# Fitting a helical minibinder to a MerR family regulator

A row of leucines along a helix offers a binder plenty of greasy surface but no deep pocket to hold. On this target, a bacterial MerR family transcriptional regulator, the row is bordered by charged side chains, so a partner has to cover hydrocarbon while accommodating groups that prefer water. All structures here were computed, and every verdict reflects a prediction about the interface, with no affinity measured.

Target sequence: MDGGAVTKTASEKLYYKIGEIAETLNINTSVLRFWETQFDVLSPSKTRTGHRLYSQYDFEQIKEIYRLLYVQKLTIAGARSRISLKKRDKNRAEADPAELLQGLCHELKELRKLL

Starting binder, 78 residues: SNELEEMLAEMKEITEEILELAPGLGPEGEAALNIAESLTKEMFDAMMKLYGENPKDRAMIMAKRRELLAAIRKKKAQ

Predicted starting complex, target first:
């Protein structure tokens, strides 16, 4: 049914503005700008006029940061450490689907524990 | 395979628990549903790489994928 949503162009955005993400997560845009300074994984592009553009990848990372800080209640330092460890494990696991699947299953279990 | 069947059953159980708990949490619950959808998609992709050459396993993965992703998306729409 969905070759990318309803149509290839209608259902999935190429990028997001900071206000759209802030509104989706119900947080202040100043929080997102602060996270950019605290989390290396966030590196949004900027337009010629200096406005931030967040890719789908950036948005997925922001959702993860939100989960770590607001759902798991980690400190900024704790969230940074968790993301660093997860990135290292994922890079290795991308060469081995079995390892990737094990890590993803662990993440799903961790998400469940926090609710 | 037995390994795949066990994994799919466990994944379904955990996912259903998340779907029951997340809606009561407001914005945090909405974020949890987004995270669960992303994780679930990646898990099914990895399963297809591991088991997808076997037609019976592939069918089982695709059926469960449709079931769980539809359930998550339905909760997100509520």
């Amino acid at each position: 049914m969905d070759g990318g949503a309803v149509t290839k162009t209608a259902s999935e955005k190429l990028y997001y503005k900071i206000g759209e993400i802030a509104e989706t997560l119900n947080i202040n845009t100043s929080v997102l700008r602060f996270w950019e300074t605290q989390f290396d994984v966030l590196s949004p592009s900027k337009t010629r006029t200096g406005h931030r553009l967040y890719s789908q990848y950036d948005f997925e990372q922001i959702k993860e940061i939100y989960r770590l800080l607001y759902v798991q209640k980690l400190t900024i330092a704790g969230a940074r450490s968790r993301i660093s460890l997860k990135k290292r494990d994922k890079n290795r696991a991308e060469a081995d689907p079995a390892e990737l699947l094990q890590g993803l299953c662990h993440e799903l279990k961790e998400l469940r524990k926090l609710l | 395979s037995n390994e795949l069947e066990e994994m799919l059953a466990e994944m379904k159980e955990i996912t259903e628990e998340i779907l029951e708990l997340a809606p009561g949490l407001g914005p945090e619950g909405e974020a949890a549903l987004n995270i669960a959808e992303s994780l679930t998609k990646e898990m099914f992709d990895a399963m297809m790489k591991l088991y997808g050459e076997n037609p019976k396993d592939r069918a089982m993965i695709m059926a469960k994928r449709r079931e769980l992703l539809a359930a998550i998306r339905k909760k997100k729409a509520q």

In the starting model, the binder's first two helices lay against the target's C-terminal helix, from Pro97 to Leu115. Each trial made a few edits to the incumbent, the best design up to that point, and was compared with it.

## The second helix and the leucine row

Trial 1 changed Ala22 to Val, Glu42 to Tyr and Leu50 to Phe, and was expected to hurt badly. In the starting binder, Glu42 lay against target Leu104 and Leu50 covered target Pro97 and Ala98, while Ala22 had no lasting contact. The variant could not be placed reliably on the target. Aromatic rings may have been too bulky here, but no single edit could be blamed.

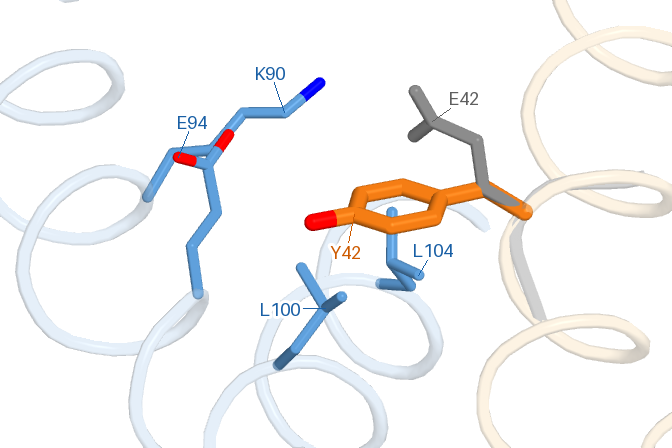
Glu42 to Tyr, laid onto the earlier pose near target Leu100 and Leu104, with the old side chain gray, the new one orange and target residues blue. These views use one predicted model apiece and draw its polar contacts as dashes; the text goes by what most predictions agree on, which may be fewer bonds.

In trial 2, Leu39 to Trp, Glu42 to His and Ala46 to Tyr together were expected to do severe harm. These binder positions followed one face of the second helix, with Leu39 meeting target Glu107 and Leu108, and Ala46 meeting target Leu101. No dependable binding arrangement emerged. Rings on successive turns could plausibly have held the helices apart, especially where a lone methyl group had sufficed.

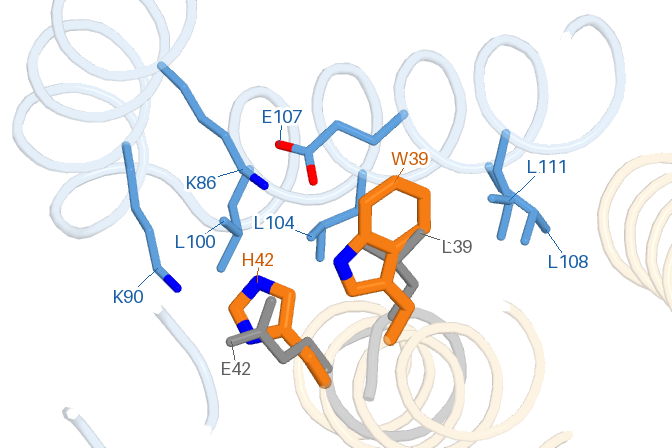
Leu39 to Trp and Glu42 to His, laid onto the earlier pose near target Leu104, Glu107 and Leu108.

Trial 3 paired Ala46 to His with Lys49 to Glu, and was expected to hurt. The binder's Ala46 had sat against target Leu101, and its Lys49 had leaned on target Pro97. The new contacts were uncertain, but histidine is larger and more polar than alanine, and glutamate has less hydrocarbon than lysine to lay against a proline ring.

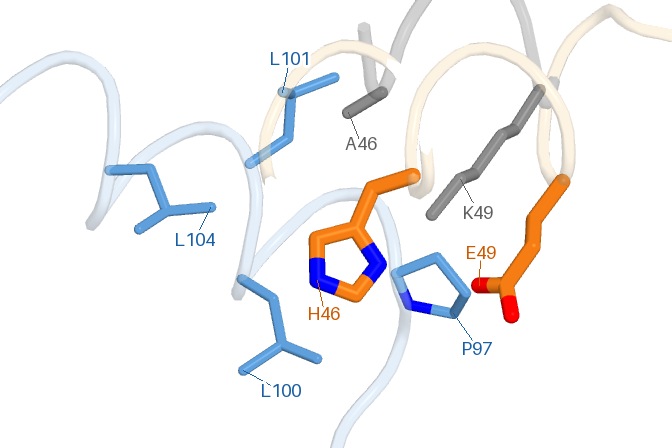
Ala46 to His and Lys49 to Glu, with target Pro97, Leu100 and Leu101.

Ala46 to Glu and Leu50 to Glu made up trial 4, which was expected to hurt greatly. Both binder residues had faced nonpolar surface, at target Pro97, Ala98 and Leu101, and the variant found no convincing placement. A carboxylate pays heavily for leaving water unless it finds a polar partner, which those side chains could not supply.

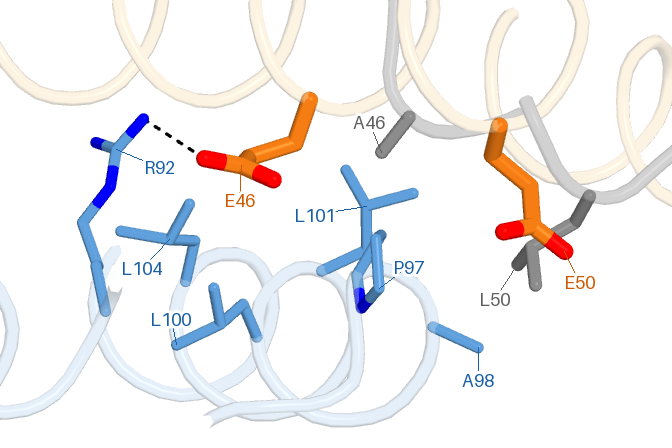
Ala46 to Glu and Leu50 to Glu, with target Pro97, Ala98 and Leu101.

Trial 5 combined Glu17 to Gln with Leu39 to Pro, for a large expected loss. The binder's Glu17 had formed a salt bridge with target Arg112, which neutral glutamine could not reproduce. Proline gave up the leucine side chain that had reached target Leu108, and it also lacks the backbone hydrogen a helix needs. Either might explain why the model could not settle on a pose.

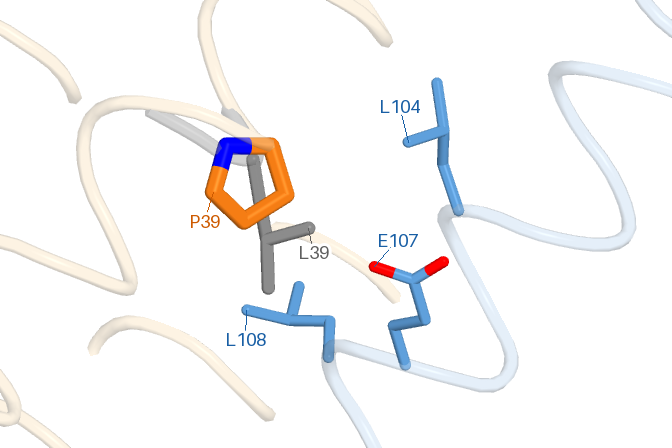
Leu39 to Pro, laid onto the earlier pose beside target Leu104, Glu107 and Leu108.

With Ala22 to Leu and Met43 to Glu, trial 6 was expected to hurt substantially. Binder Ala22 had made no regular contact, whereas Met43 had nestled among target Leu101, Leu104, Cys105 and Leu108. Methionine's flexible, nonpolar chain suits such an uneven hollow. The variant's position was unresolved, and burying a charge there seemed the likelier cause.

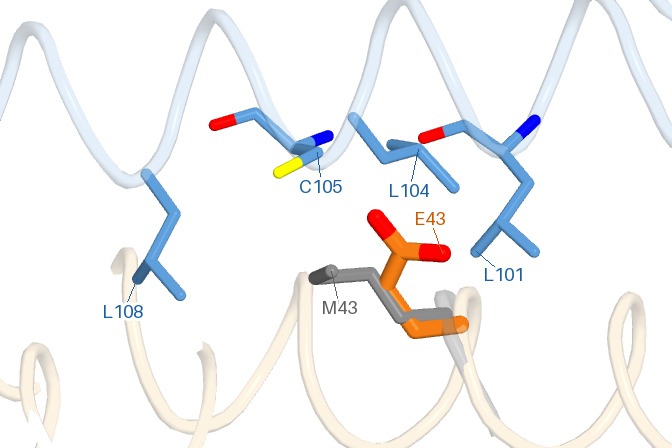
Met43 to Glu, laid onto the earlier pose among target Leu101, Leu104, Cys105 and Leu108.

## Around the tip of the target helix

Trial 7 changed Ile18 to Leu and Glu28 to Lys, and the pair was expected to hurt. Binder Ile18 had fitted among target Leu108, Leu111, Arg112 and Leu115, while Glu28 had no consistent partner. The prediction gave no trustworthy new contacts. Leucine has the same atoms as isoleucine but branches farther from the backbone, so a poorer fit was one possibility.

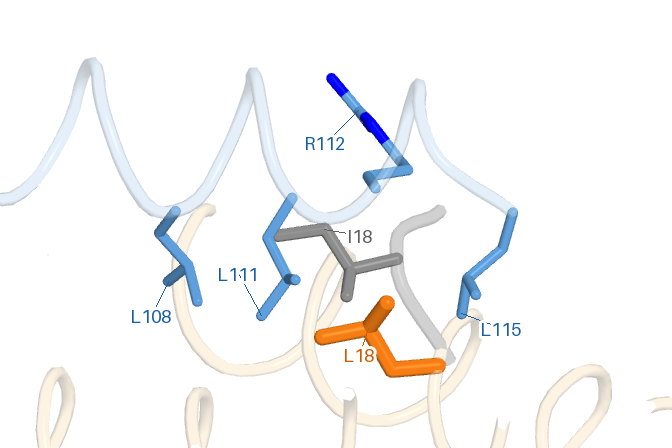
Ile18 to Leu, with target Leu108, Leu111, Arg112 and Leu115.

Trial 8 brought together Ile18 to Leu, Glu28 to Asp and Ile35 to Phe, and was expected to hurt heavily. Besides reshaping binder position 18 again, it put a rigid ring where Ile35 had rested on target Leu111. No reliable complex was obtained. Crowding by the ring may have deepened the loss, although position 28 also differed from the previous trial.

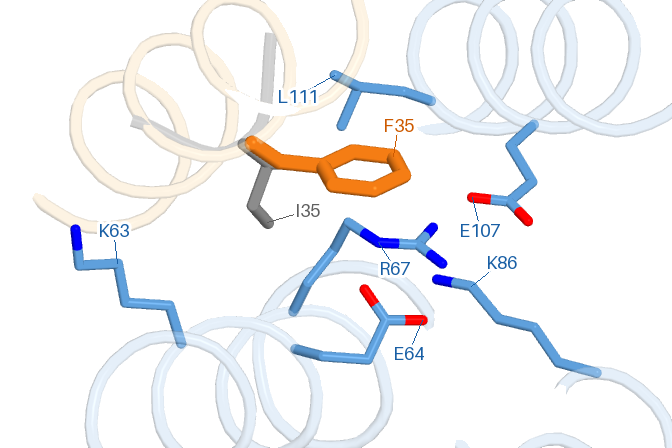
Ile35 to Phe, laid onto the earlier pose near target Arg67, Glu107 and Leu111.

Glu10 to Pro, Ile35 to Val and Ala36 to Ile, in trial 9, were expected to make little difference, and the incumbent stayed. The binder lost the salt bridge from Glu10 to target Lys109, but Val35 still reached target Leu111. Its new Ile36 met target Leu108, which its Ile18 no longer touched. Gains and losses may have cancelled, or the salt bridge may have been worth little.

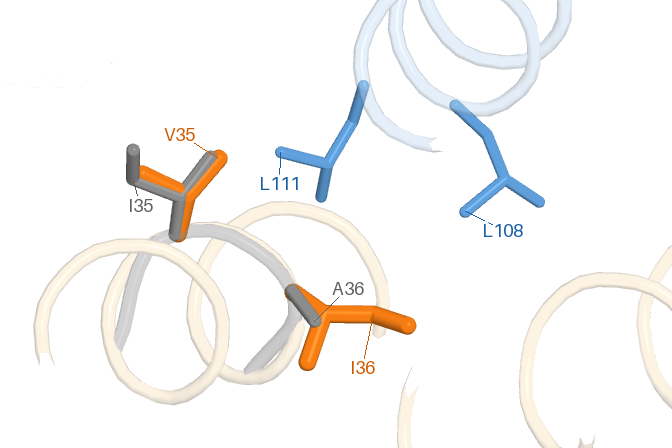
Ile35 to Val and Ala36 to Ile beside target Leu108 and Leu111, with the old binder laid onto the new pose.

## The flank beside the leucine row

Trial 10 introduced Asn34 to Glu and Glu53 to Asp, which together were expected to help. Binder Asn34 had lacked a stable contact, but Glu34 formed a salt bridge with target Lys63 and lay against target Thr24, Leu25 and Phe59. The loop residue at binder position 53 stayed out of contact, so Glu34 was the more plausible contributor.

The pose shifted as well. Binder Ala31 gained target Leu25, Ile35 gained target Lys63 and Met7 gained target Cys105, while Ile18 left target Leu108. The binder now engaged a flank beyond the C-terminal helix, and this design became the incumbent.

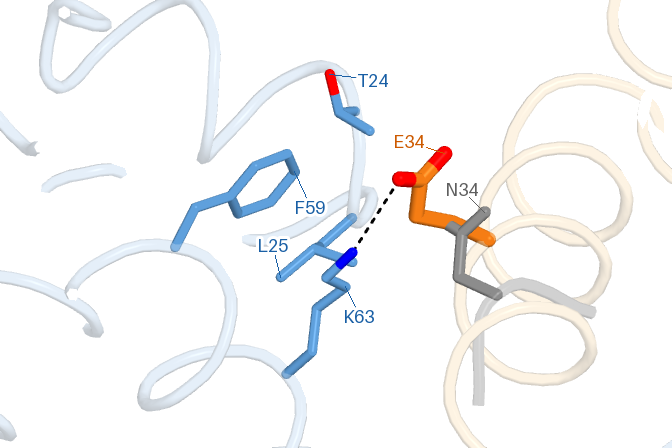
Asn34 to Glu, with target Thr24, Leu25, Phe59 and Lys63.

Trial 11 made the edits Ile18 to Phe, Ala32 to Ser and Leu39 to Tyr, and was expected to hurt severely. In the incumbent, Ile18 and Ala32 both touched target Leu115, and Leu39 lay among target Arg67, Glu107 and Leu108. The variant had no credible docking. Adding two rings and a hydroxyl at closely fitted nonpolar positions probably spoiled both shape and polarity.

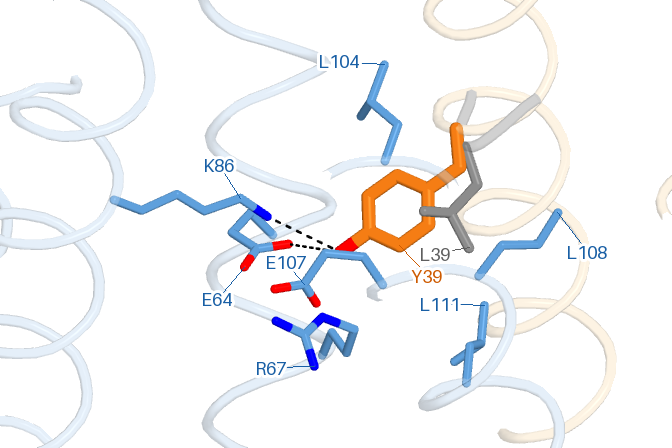
Leu39 to Tyr, with target Arg67, Leu104, Glu107 and Leu108.

## The rim of the interface

In trial 12, Glu6 to Ala, Thr15 to Val and Glu30 to Gln were expected to help greatly, and all were carried forward. Binder position 6 remained out of contact, position 15 still only grazed target Leu108, and position 30 only brushed target Thr24. The sole addition was closer contact between binder Glu17 and target Arg112. These contacts did not explain so large a gain, though reduced negative charge or a more stable binder might have contributed.

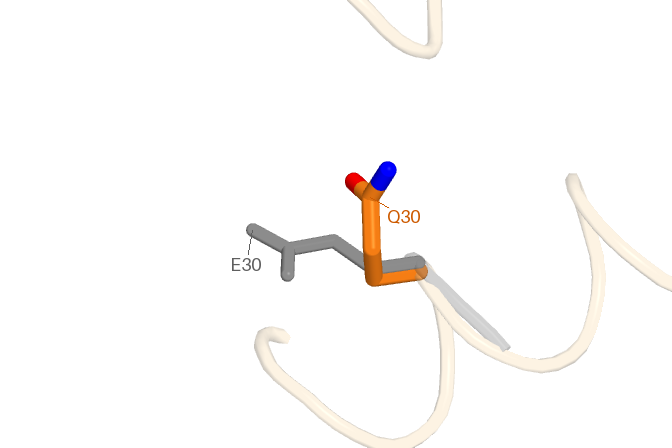
Glu30 to Gln, with no target residue close enough to be drawn.

Trial 13 reversed two charges, Glu17 to Arg and Lys49 to Glu, and a steep expected loss followed. Binder Glu17 had paired with target Arg112, while Lys49 had paired with target Glu94 and rested on target Pro97. The variant adopted a different pose, with Arg17 against target Leu104 and Glu49 disengaged. In the old arrangement each would have faced a like charge, which plausibly drove the move.

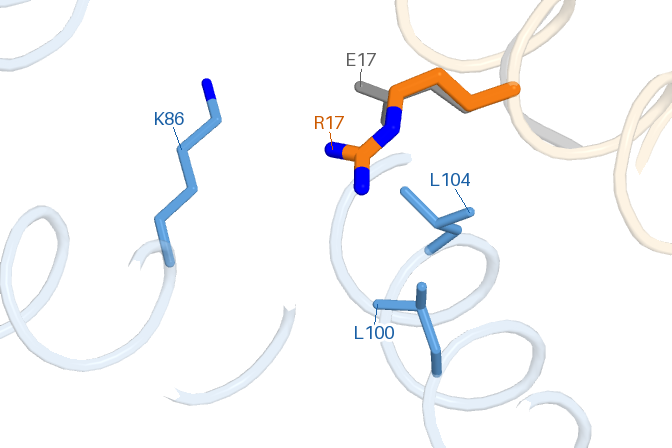
Glu17 to Arg near target Lys86, Leu100 and Leu104, with the old binder laid onto the new pose.

Glu28 to Lys and Lys74 to Glu, tested in trial 14, were expected to help and gave a new incumbent. Binder Glu28 had only skimmed target Asn26 and Leu114, whereas Lys28 donated a hydrogen bond to the backbone of target Leu114. Lysine suits the exposed carbonyls at a helix's C-terminal end, though Glu74, out of contact on the third helix, could have contributed indirectly.

Binder Val15 also settled against target Leu108, while Leu21 lost target Leu115 and Glu17 kept only its salt bridge to target Arg112. Since Lys28 had also appeared in trial 7, suspicion there now fell more on Ile18 to Leu, although the surrounding design had changed.

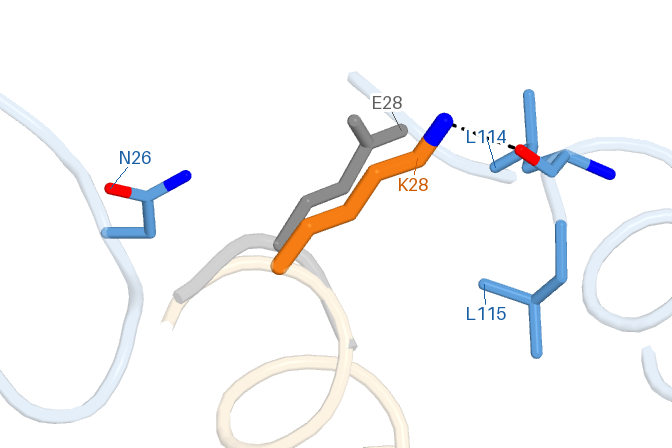
Glu28 to Lys, with target Asn26, Leu114 and Leu115.

## Side chains along both contact helices

Trial 15 changed Ala32 to Lys, Ile35 to Val and Leu50 to Met, a set expected to hurt. Binder Lys32 spread beyond target Leu115 to Leu111 and Leu114, and Met50 reached beyond target Ala98 to Pro97 and Leu101. However, the shorter Val35 lost target Lys63, Lys28 lost its hydrogen bond, and Leu21 traded target Arg112 for Leu115. Valine had been tolerated in trial 9, before the flank was engaged, so its cost may have depended on the pose. Touching more residues did not ensure a better design.

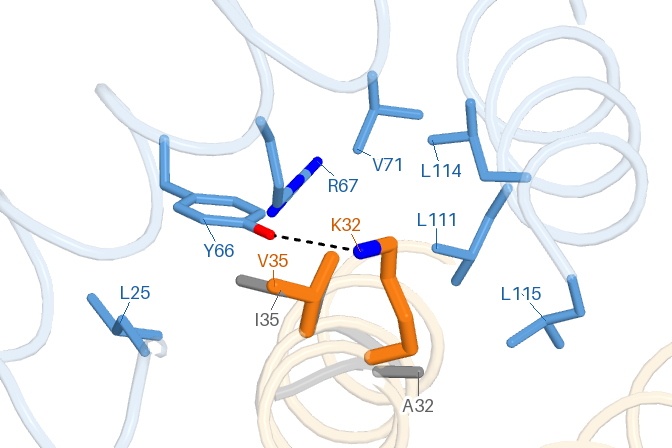
Ile35 to Val and Ala32 to Lys, with target Tyr66, Arg67, Leu111, Leu114 and Leu115.

For trial 16, Glu10 to Lys and Ile14 to Val, the expected effect was about neutral, and neither edit was kept. The binder's salt bridge to target Lys109 gave way to a glancing contact. Binder Val14 also lost that lysine but held target Leu108 and Arg112. Together with trial 9, this suggested that the salt bridge was dispensable, perhaps because water competes well for exposed charges.

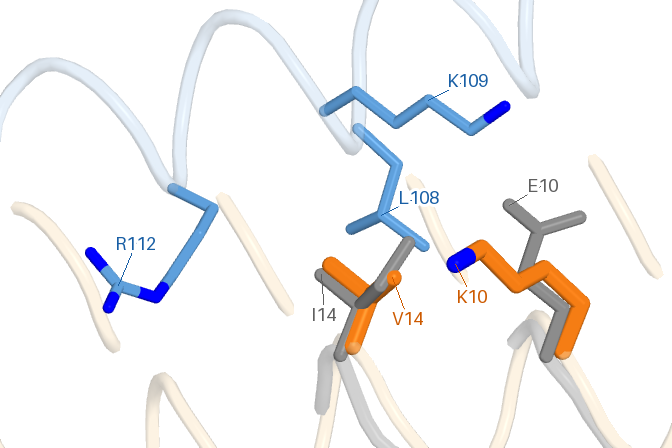
Ile14 to Val and Glu10 to Lys, with target Leu108, Lys109 and Arg112.

Trial 17 joined Ile14 to Val with Glu42 to Leu, and was expected to hurt. Binder Val14 retained isoleucine's partners. Leu42 still met target Leu104 but could not make the salt bridges that Glu42 now formed with target Arg67 and Lys86. The hydrogen bond from binder Ser38 to target Arg67 vanished too, as did contacts from Met7 to target Cys105 and from Leu39 to target Leu104, though Leu21 regained target Leu115. Because Val14 had been tolerated in trial 16, losing the glutamate was the likelier cause.

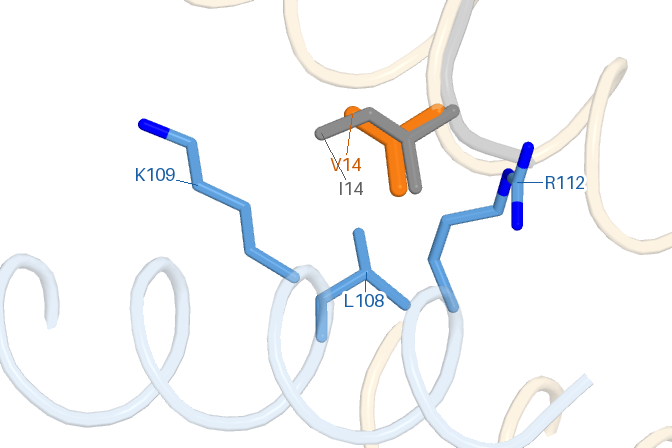
Ile14 to Val, with target Leu108, Lys109 and Arg112.

Lys28 to Pro and Leu39 to Phe, in trial 18, were expected to do great harm. Proline could not donate the binder's hydrogen bond to target Leu114, and phenylalanine replaced a leucine enclosed by target Arg67, Leu104, Glu107 and Leu108. The variant's placement was uncertain. As with tryptophan and tyrosine at position 39, the ring may not have fitted, though none was tested alone.

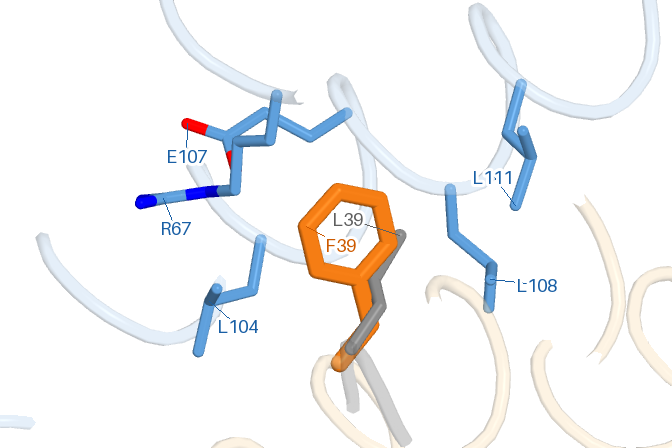
Leu39 to Phe, with target Arg67, Leu104, Glu107, Leu108 and Leu111.

## The whole interface

The best design was the incumbent from trial 14, carrying Glu6 to Ala, Thr15 to Val, Glu28 to Lys, Glu30 to Gln, Asn34 to Glu, Glu53 to Asp and Lys74 to Glu. Its interface was confidently modelled, and it was predicted to be far better than the start.

Final binder sequence: SNELEAMLAEMKEIVEEILELAPGLGPKGQAALEIAESLTKEMFDAMMKLYGDNPKDRAMIMAKRRELLAAIREKKAQ

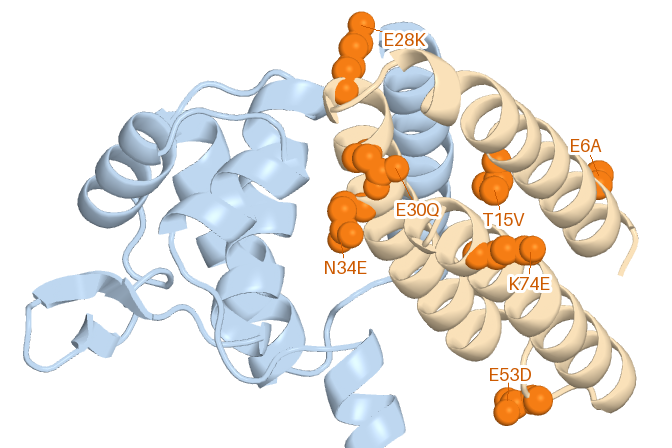
The final complex, with the target pale blue, the binder pale orange and the side chains that differ from the start as orange spheres.

The predictions favored a nonaromatic, hydrophobic core against the target's leucine row. On the binder, that meant Ile18, Ile35, Leu39, Met43 and Leu50, with small alanines at 32 and 46 and either isoleucine or valine at 14. Around this core they favored matched polar groups: binder Glu17 for target Arg112, Glu34 for target Lys63, Glu42 for target Arg67 and Lys86, Lys28 for the backbone of target Leu114, and Lys49 near target Pro97. Binder position 10 was forgiving.

Because edits came in groups, each individual preference remained an inference. Taken together, the predictions argued against aromatic rings in the core, acids facing the leucines, proline in the middle of the second helix, and removing or reversing the binder's charges at 17, 42 and 49.